User: The target is a bacterial DUF302 domain-containing protein: MRLYLLEDFTSDQITAITSRLNEMELAGAMEGIYWLPCPQELLSDVQKDHTEECGPHCMAVEINGTELRMELLVRARNKLRCECVSYASPELRAHMIKYIDDMLTELDIYV

The starting binder is a nanobody: DVQLQASGGGSVQAGGSLRLSCVASQNLDDLLQAGWYRQVPGSQRERVALIAGVFENYAGSVEGRFTISRDNAKNSIYLQMNNLKPEDSAVYYCRAVKGGIYWGQGTQVTVSS

The two are predicted to dock like this:
């Protein structure tokens, strides 16, 4: 399992992060789970071909206790299992990690 | 920082159409999400439409009547509003998400019966 893990947030920091993710309207059906849409141009060819049937393609972010975890697996929101579900390329991974890091910087959170 | 400039508001009779435009200071592919919200005085801003990549999401009250779209070459996001109703009257704001949340200046839409 490949993930971007940030830990040891204070209670106030977790509250701010959760509030921002909710404000961005990224919340999923399960508590503590958020869906970050992946930019289309950084998806694999299979993922691009499957966009209409399986998309949107997203990475899951979990807030759990004092931790934030972003799974580096690109998931298809309309298909649980498909060949288009695969780990992000290095370029896509870096881009999505930057989204998280930028959000933390905007909140003045440095971990 | 993302700067947004909204335009295209105006007055129109019910049943009419308007097209809103929003120009972003950054490449649209660098945004996590973009969209349109609207606000009536005394109320909170409400979502009208969102776009992320090729995926579009609409408020139920506008579905089938409004269409969000993008033109990457012009760094622009559009809202085509058809079959307008008096309850669509509001100040419309474009919104971008990239780490933070950024708003354009509002553009007034007024629909008379």
């Amino acid at each position: 399992m490949r993930l971007y893990l940030l830990e040891d947030f204070t209670s106030d920091q977790i509250t701010a992060i959760t509030s921002r993710l909710n404000e961005m309207e990224l919340a999923g059906a399960m508590e503590g789970i958020y869906w970050l849409p992946c930019p289309q141009e950084l998806l694999s060819d299979v993922q691009k071909d499957h966009t209409e049937e399986c998309g949107p393609h997203c990475m899951a972010v979990e807030i759990n206790g004092t931790e934030l975890r972003m799974e580096l697996l690109v998931r298809a929101r309309n298909k649980l299992r498909c060949e288009c579900v695969s780990y992000a390329s290095p370029e896509l991974r870096a881009h999505m990690i930057k989204y998280i890091d930028d959000m933390l910087t905007e909140l003045d959170i440095y971990v | 920082d993302v700067q947004l400039q909204a335009s295209g508001g105006g007055s129109v009779q019910a049943g009419g159409s308007l097209r809103l435009s929003c120009v972003a200071s950054q490449n649209l592919d660098d945004l996590l999400q973009a969209g349109w919200y609207r606000q009536v005085p005394g109320s909170q801003r409400e979502r009208v439409a969102l776009i992320a990549g090729v995926f579009e999401n609409y408020a139920g009250s506008v579905e089938g009547r409004f269409t969000i779209s993008r033109d990457n070459a012009k760094n622009s996001i559009y809202l085509q509003m058809n079959n307008l109703k008096p309850e669509d009257s509001a100040v419309y704001y474009c919104r971008a998400v990239k780490g933070g949340i950024y708003w354009g200046q509002g553009t007034q839409v007024t629909v008379s019966s």

Where do they meet?

Reply: The binder's CDR3 lies against target Arg20, Glu23 and Met24, its CDR1 against Leu26, Pro37 and Tyr99, and its CDR2 against Pro37, Thr51, Gly55 and Pro56. Numbering runs sequentially along each chain, without an antibody scheme. Every structure and effect described here comes from computational prediction, not measurement.

User: Each trial alters the parent, the best binder so far. Does R95F gain or lose affinity?

Reply: It loses predicted affinity. Binder Arg95 in CDR3 hydrogen-bonds to the backbone of target Glu23. Phenylalanine's side chain cannot do that, which may be why the variant has no reliable placement.

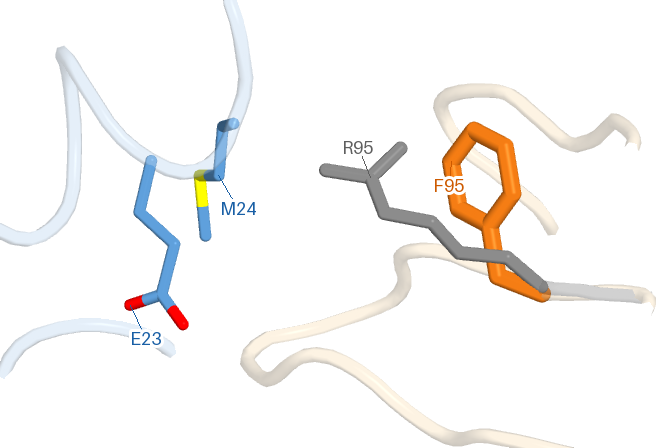
R95F overlaid on the parent's pose, with the old side chain gray, the new one orange, and target Glu23 and Met24 blue. Dashes in these pictures mark polar contacts in a single prediction; the description keeps to bonds found in a majority of the models.

User: Does L31I raise binding?

Reply: It doesn't; predicted binding is flat, so the parent stays. This CDR1 position loses its backbone hydrogen bond to target Tyr99, while binder Asp29 leaves the like-charged target Glu41. The two effects may cancel.

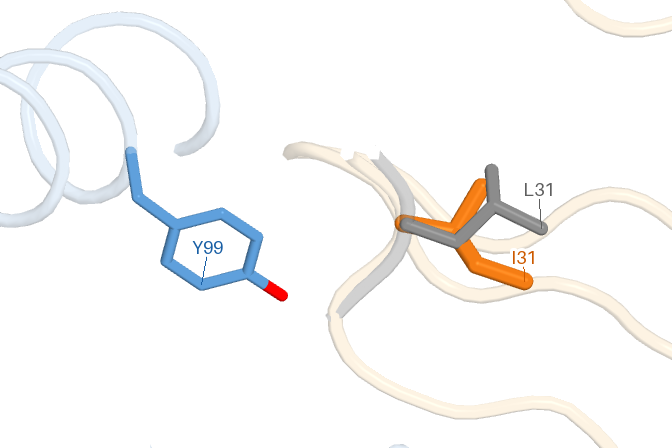
L31I beside target Tyr99.

User: Imagine the parent with only L32P changed. How does its affinity compare?

Reply: It is predicted to be lower. Binder Leu32 in CDR1 nestles among target Leu26, Pro37 and Tyr99. With proline the docking becomes uncertain, plausibly because it fills less of this hydrophobic patch and constrains the loop.

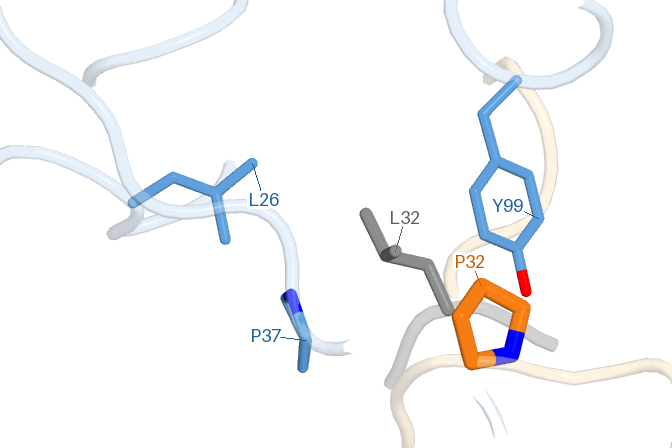
L32P overlaid on the parent's pose, with target Leu26, Pro37 and Tyr99.

User: Does G100E do anything to binding?

Reply: Yes, it weakens modelled binding. Binder Gly100 in CDR3 just grazes target Arg20, Met24 and Glu106. The variant has no dependable pose, perhaps because glutamate crowds the loop or repels Glu106.

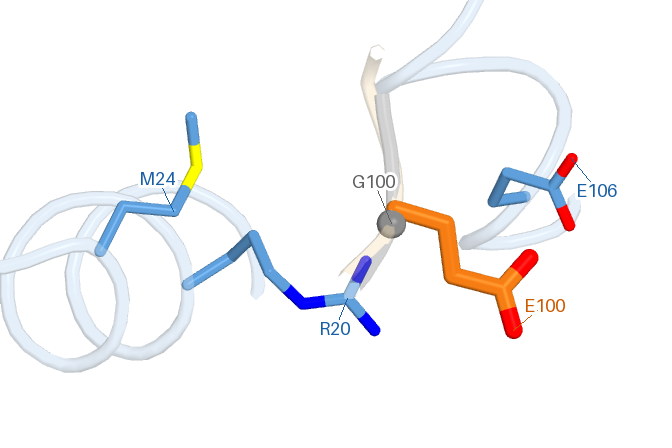
G100E with target Arg20, Met24 and Glu106.

User: Give me a call on V54D: keep, cut or indifferent?

Reply: Keep; predicted binding improves greatly, and this becomes the parent. Binder Val54 in CDR2 only brushes target Gln40 and Thr51. Aspartate settles against target Gln40, Leu43, Thr51 and Pro56, and hydrogen-bonds to Thr51 and to His57, including its backbone. A short hydrogen-bond acceptor seems to suit this polar edge.

Elsewhere, binder Gln33 gains a hydrogen bond to the backbone of target Met24, while binder Asp29 and Phe55 lose some packing.

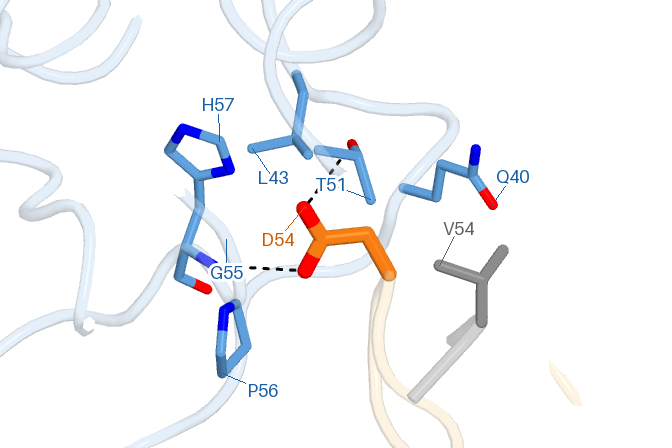
V54D with target Gln40, Leu43, Thr51, Gly55, Pro56 and His57.

User: Does Q33M together with G99Y gain or lose affinity?

Reply: It gains a great deal of predicted affinity, and both replacements carry forward. In CDR1, Met33 trades glutamine's bond to target Met24 for packing against Pro37. In CDR3, the new tyrosine keeps glycine's backbone hydrogen bond to target Arg20, covers target Tyr99, Asp102, Met103 and Glu106, and hydrogen-bonds to Asp102.

Both plausibly bury more surface, so neither gets sole credit. Binder Asp54 now centres on target Gln40, adding a backbone hydrogen bond, while binder Ala52 loses touch with Pro37.

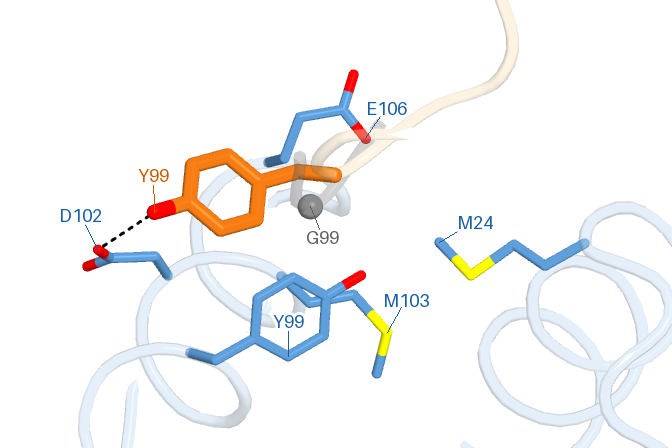
G99Y with target Met24, Tyr99, Asp102, Met103 and Glu106.

User: Does V97I raise binding?

Reply: It doesn't; it lowers predicted binding sharply. Either residue at this CDR3 position rests on target Met24. However, binder Met33 and Tyr37 lose packing against target Pro37 and Glu25 respectively, and binder Asp54 loses its backbone bond. The extra bulk may shift the interface, outweighing a new salt bridge from binder Arg95 to target Glu25.

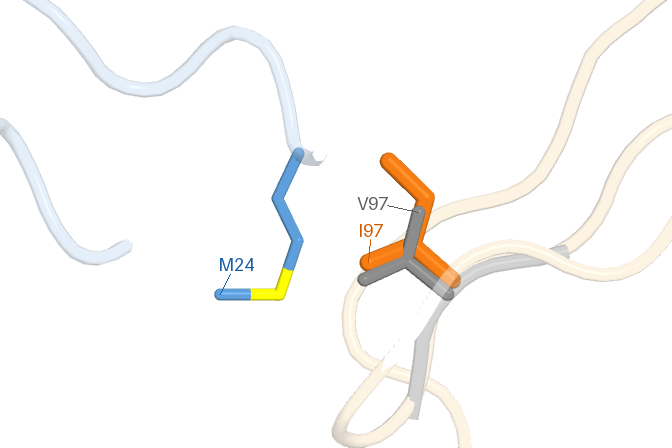
V97I beside target Met24.

User: Suppose only I101H differs from the parent. How does affinity compare?

Reply: It is expected to be far lower. Binder Ile101 in CDR3 leans on target Glu23 and Met24. Histidine yields no convincing arrangement, perhaps because its polar ring fits poorly against the methionine.

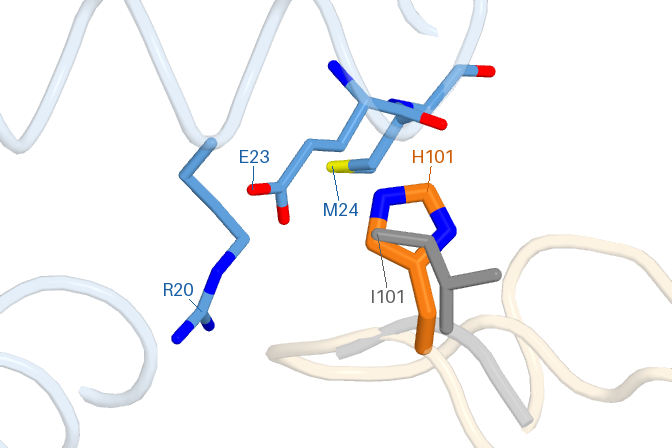
I101H with target Arg20, Glu23 and Met24.

User: Does D54T affect binding at all?

Reply: Yes, it weakens predicted binding. Threonine still touches target Gln40, but hydrogen-bonds through its side chain where aspartate uses its backbone. Such similar contacts hardly explain the loss; aspartate's charge or shape may matter.

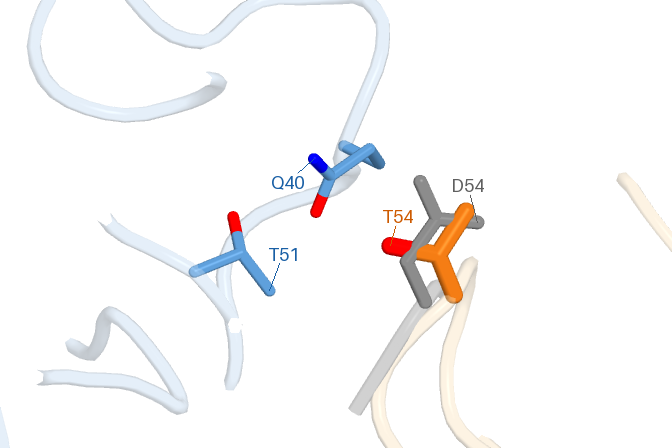
D54T with target Gln40 and Thr51.

User: Is I101G a keep, a cut or indifferent?

Reply: Cut; computed binding worsens greatly. Glycine removes the side chain that meets target Glu23 and Met24 and may loosen the loop. The binder's placement becomes uncertain.

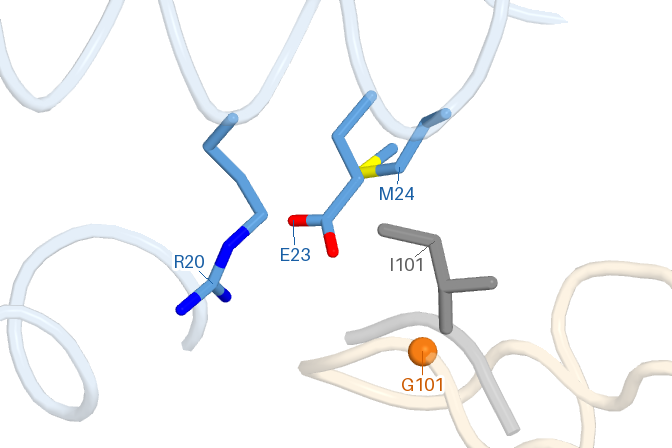
I101G with target Arg20, Glu23 and Met24.

User: Does L32F with I101V gain or lose affinity?

Reply: It loses heavily in predicted affinity, with no trustworthy pose. Phenylalanine may overfill leucine's space among target Leu26, Leu36, Pro37 and Tyr99, while valine offers less surface to target Glu23 and Met24. This trial cannot separate the two.

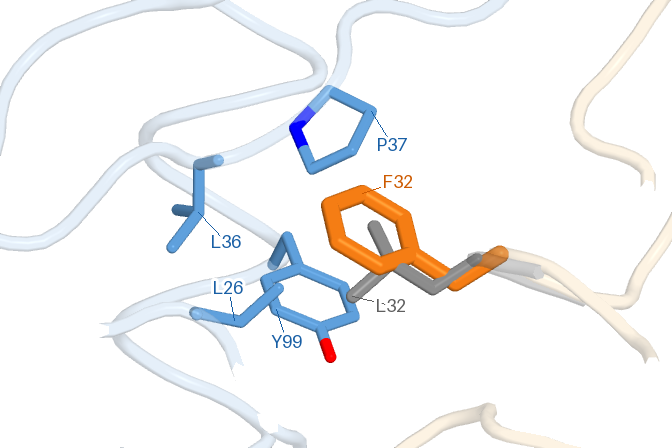
L32F with target Leu26, Leu36, Pro37 and Tyr99.

User: Does D54Q raise binding?

Reply: It doesn't; modelled binding falls steeply. Glutamine stays against target Gln40, but the backbone hydrogen bond disappears. A longer, neutral side chain seems to fit poorly, even though binder Asp29 no longer sits near the like charge of target Glu41.

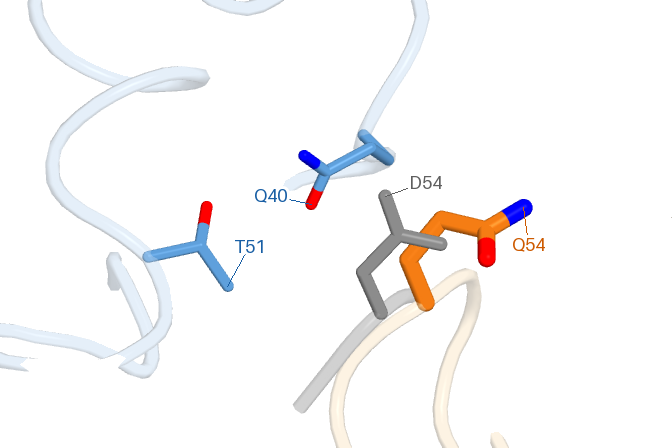
D54Q with target Gln40 and Thr51.

User: Picture the parent with just I101R. How does its affinity compare?

Reply: It is predicted to be much lower. Arginine could in principle pair with target Glu23, but no reliable complex emerges. Isoleucine's compact hydrophobic contact with target Met24 probably matters more.

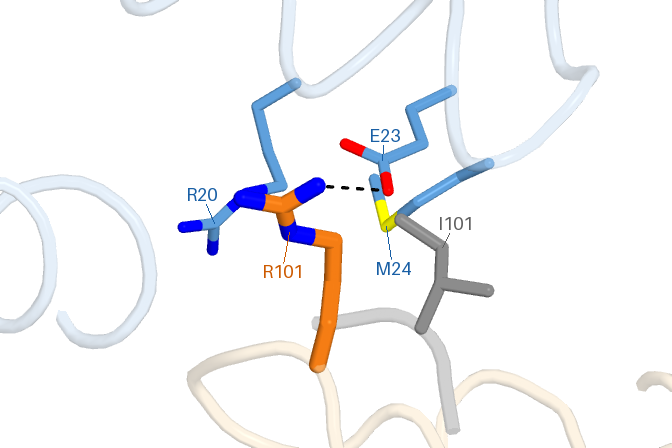
I101R with target Arg20, Glu23 and Met24.

User: Do D54I and I101L together do anything to binding?

Reply: Yes, they greatly weaken predicted binding, and the docking is unresolved. Isoleucine puts a nonpolar group beside target Gln40, and leucine changes the branching against target Glu23 and Met24. Either or both could be responsible.

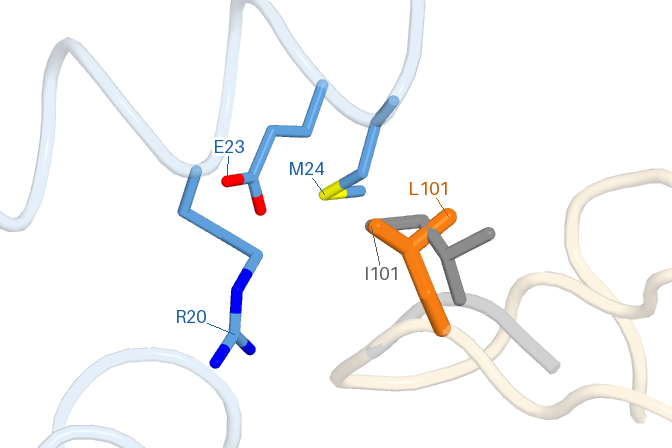
I101L with target Arg20, Glu23 and Met24.

User: What is the call on the binder's Y99F: keep, cut or indifferent?

Reply: Indifferent; predicted binding is flat, and tyrosine stays. Phenylalanine loses the hydrogen bond to target Asp102 but preserves the ring's packing and the backbone bond to target Arg20. The hydroxyl therefore appears dispensable.

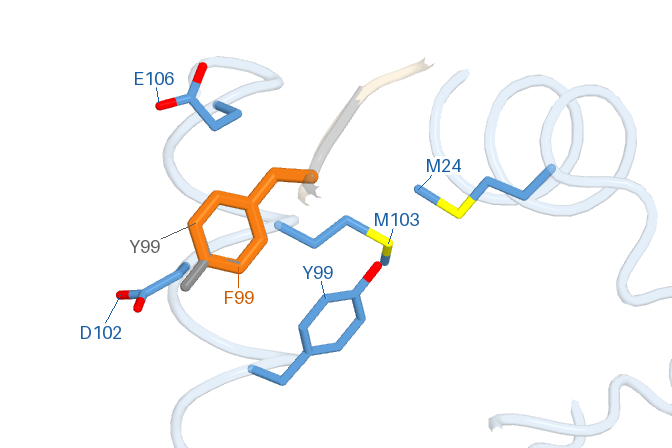
Y99F with target Met24, Tyr99, Asp102, Met103 and Glu106.

User: Does A52V gain or lose affinity?

Reply: It gains predicted affinity and becomes the parent. Binder Ala52 in CDR2 has no persistent target contact, whereas valine reaches target Pro37 and Pro56. Its added methyl groups probably fill a gap beside those nonpolar rings.

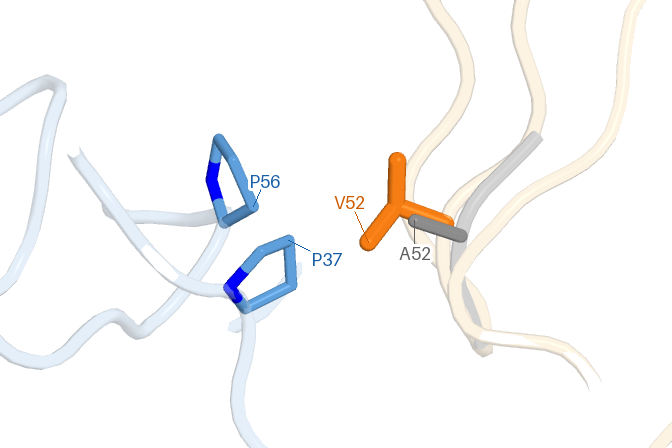
A52V with target Pro37 and Pro56.

User: Does I101V alone raise binding?

Reply: It doesn't; computed binding is about level, so isoleucine stays. Valine, also branched near the backbone, keeps the contacts with target Glu23 and Met24. This points to L32F as the trouble in the earlier pair, although that parent lacks Val52.

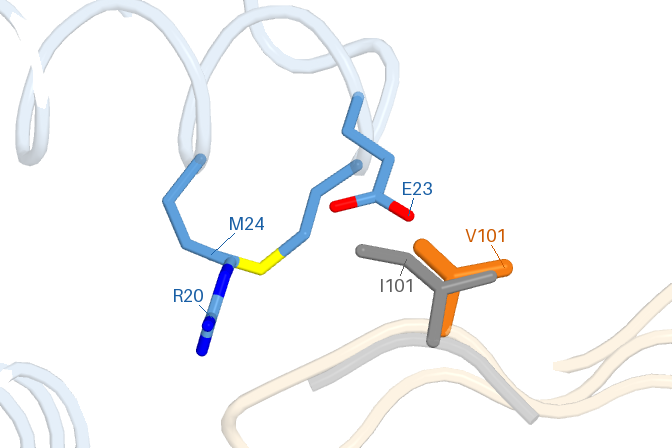
I101V with target Arg20, Glu23 and Met24.

User: Imagine changing only Y99Q in the parent. How does affinity compare?

Reply: It is expected to be lower. Glutamine retains the backbone bond to target Arg20 and contact with target Tyr99, Asp102 and Met103, but loses the Glu106 contact and the Asp102 hydrogen bond. Since phenylalanine manages without that bond, the missing ring is the likelier cause.

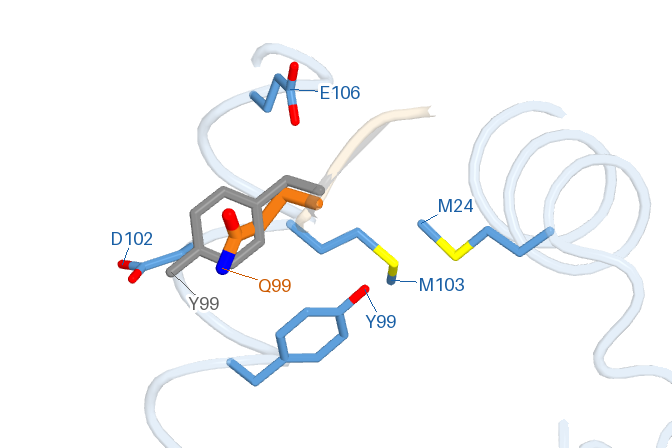
Y99Q with target Met24, Tyr99, Asp102, Met103 and Glu106.

User: Does G53D with G100K change binding?

Reply: Yes, the pair weakens predicted binding. Both glycines only skim the target. In CDR2, Asp53 now meets target Gln40 and hydrogen-bonds to its backbone, while in CDR3, Lys100 lies against target Arg20 and forms a salt bridge with Glu106.

However, binder Met33 loses target Pro37, binder Val52 loses target Pro56, and binder Asp54 loses its backbone bond. The new contacts may displace better ones, though neither replacement can be blamed alone.

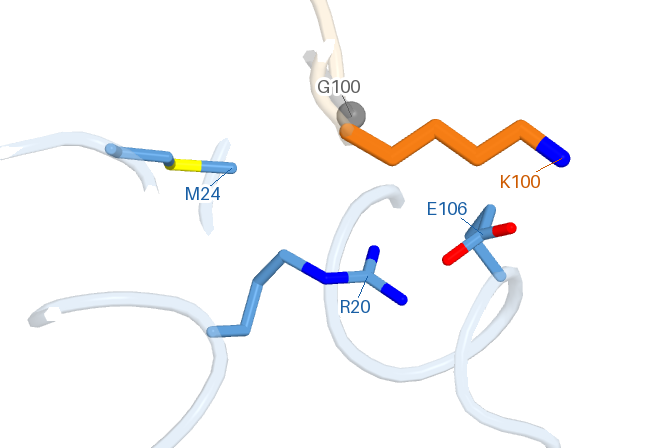
G100K with target Arg20, Met24 and Glu106.

User: Which design is best overall?

Reply: The one carrying Q33M, A52V, V54D and G99Y, which has a confidently modelled interface and far better predicted binding than the start: DVQLQASGGGSVQAGGSLRLSCVASQNLDDLLMAGWYRQVPGSQRERVALIVGDFENYAGSVEGRFTISRDNAKNSIYLQMNNLKPEDSAVYYCRAVKYGIYWGQGTQVTVSS

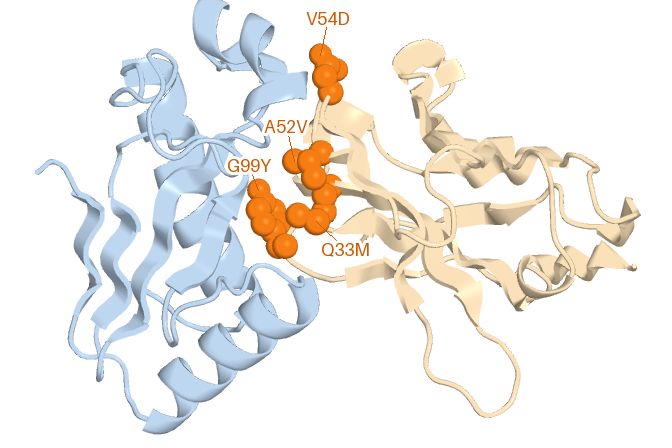
The final complex, with the target pale blue, the binder pale orange and the side chains that differ from the start as orange spheres.

User: What does this target want from a binder?

Reply: The predictions favor closely fitted hydrophobic side chains: binder Leu32, Met33 and Val52 around target Pro37, and binder Val97 plus isoleucine or valine at 101 against target Met24. Met33's own contribution is not isolated. They also favor an aromatic ring at binder 99, over the target helix bearing Asp102 and Met103, and aspartate at binder 54, beside target Gln40.

Binder Arg95 supplies hydrogen bonds to the target backbone at Glu23 and Met24. Framework Tyr37 and Arg47 hold target Glu25, and binder Phe55 covers target Gly55 and Pro56, though no trial varies those three.

In the binder, the predictions argue against extra bulk at 97, proline and probably phenylalanine at 32, phenylalanine at 95, glutamine at 99, and glycine, histidine or arginine at 101. Valine, threonine and glutamine all fall short of aspartate at 54. The glycines at 53 and 100 look safest left alone, since contacts added there can come at the expense of the surrounding fit.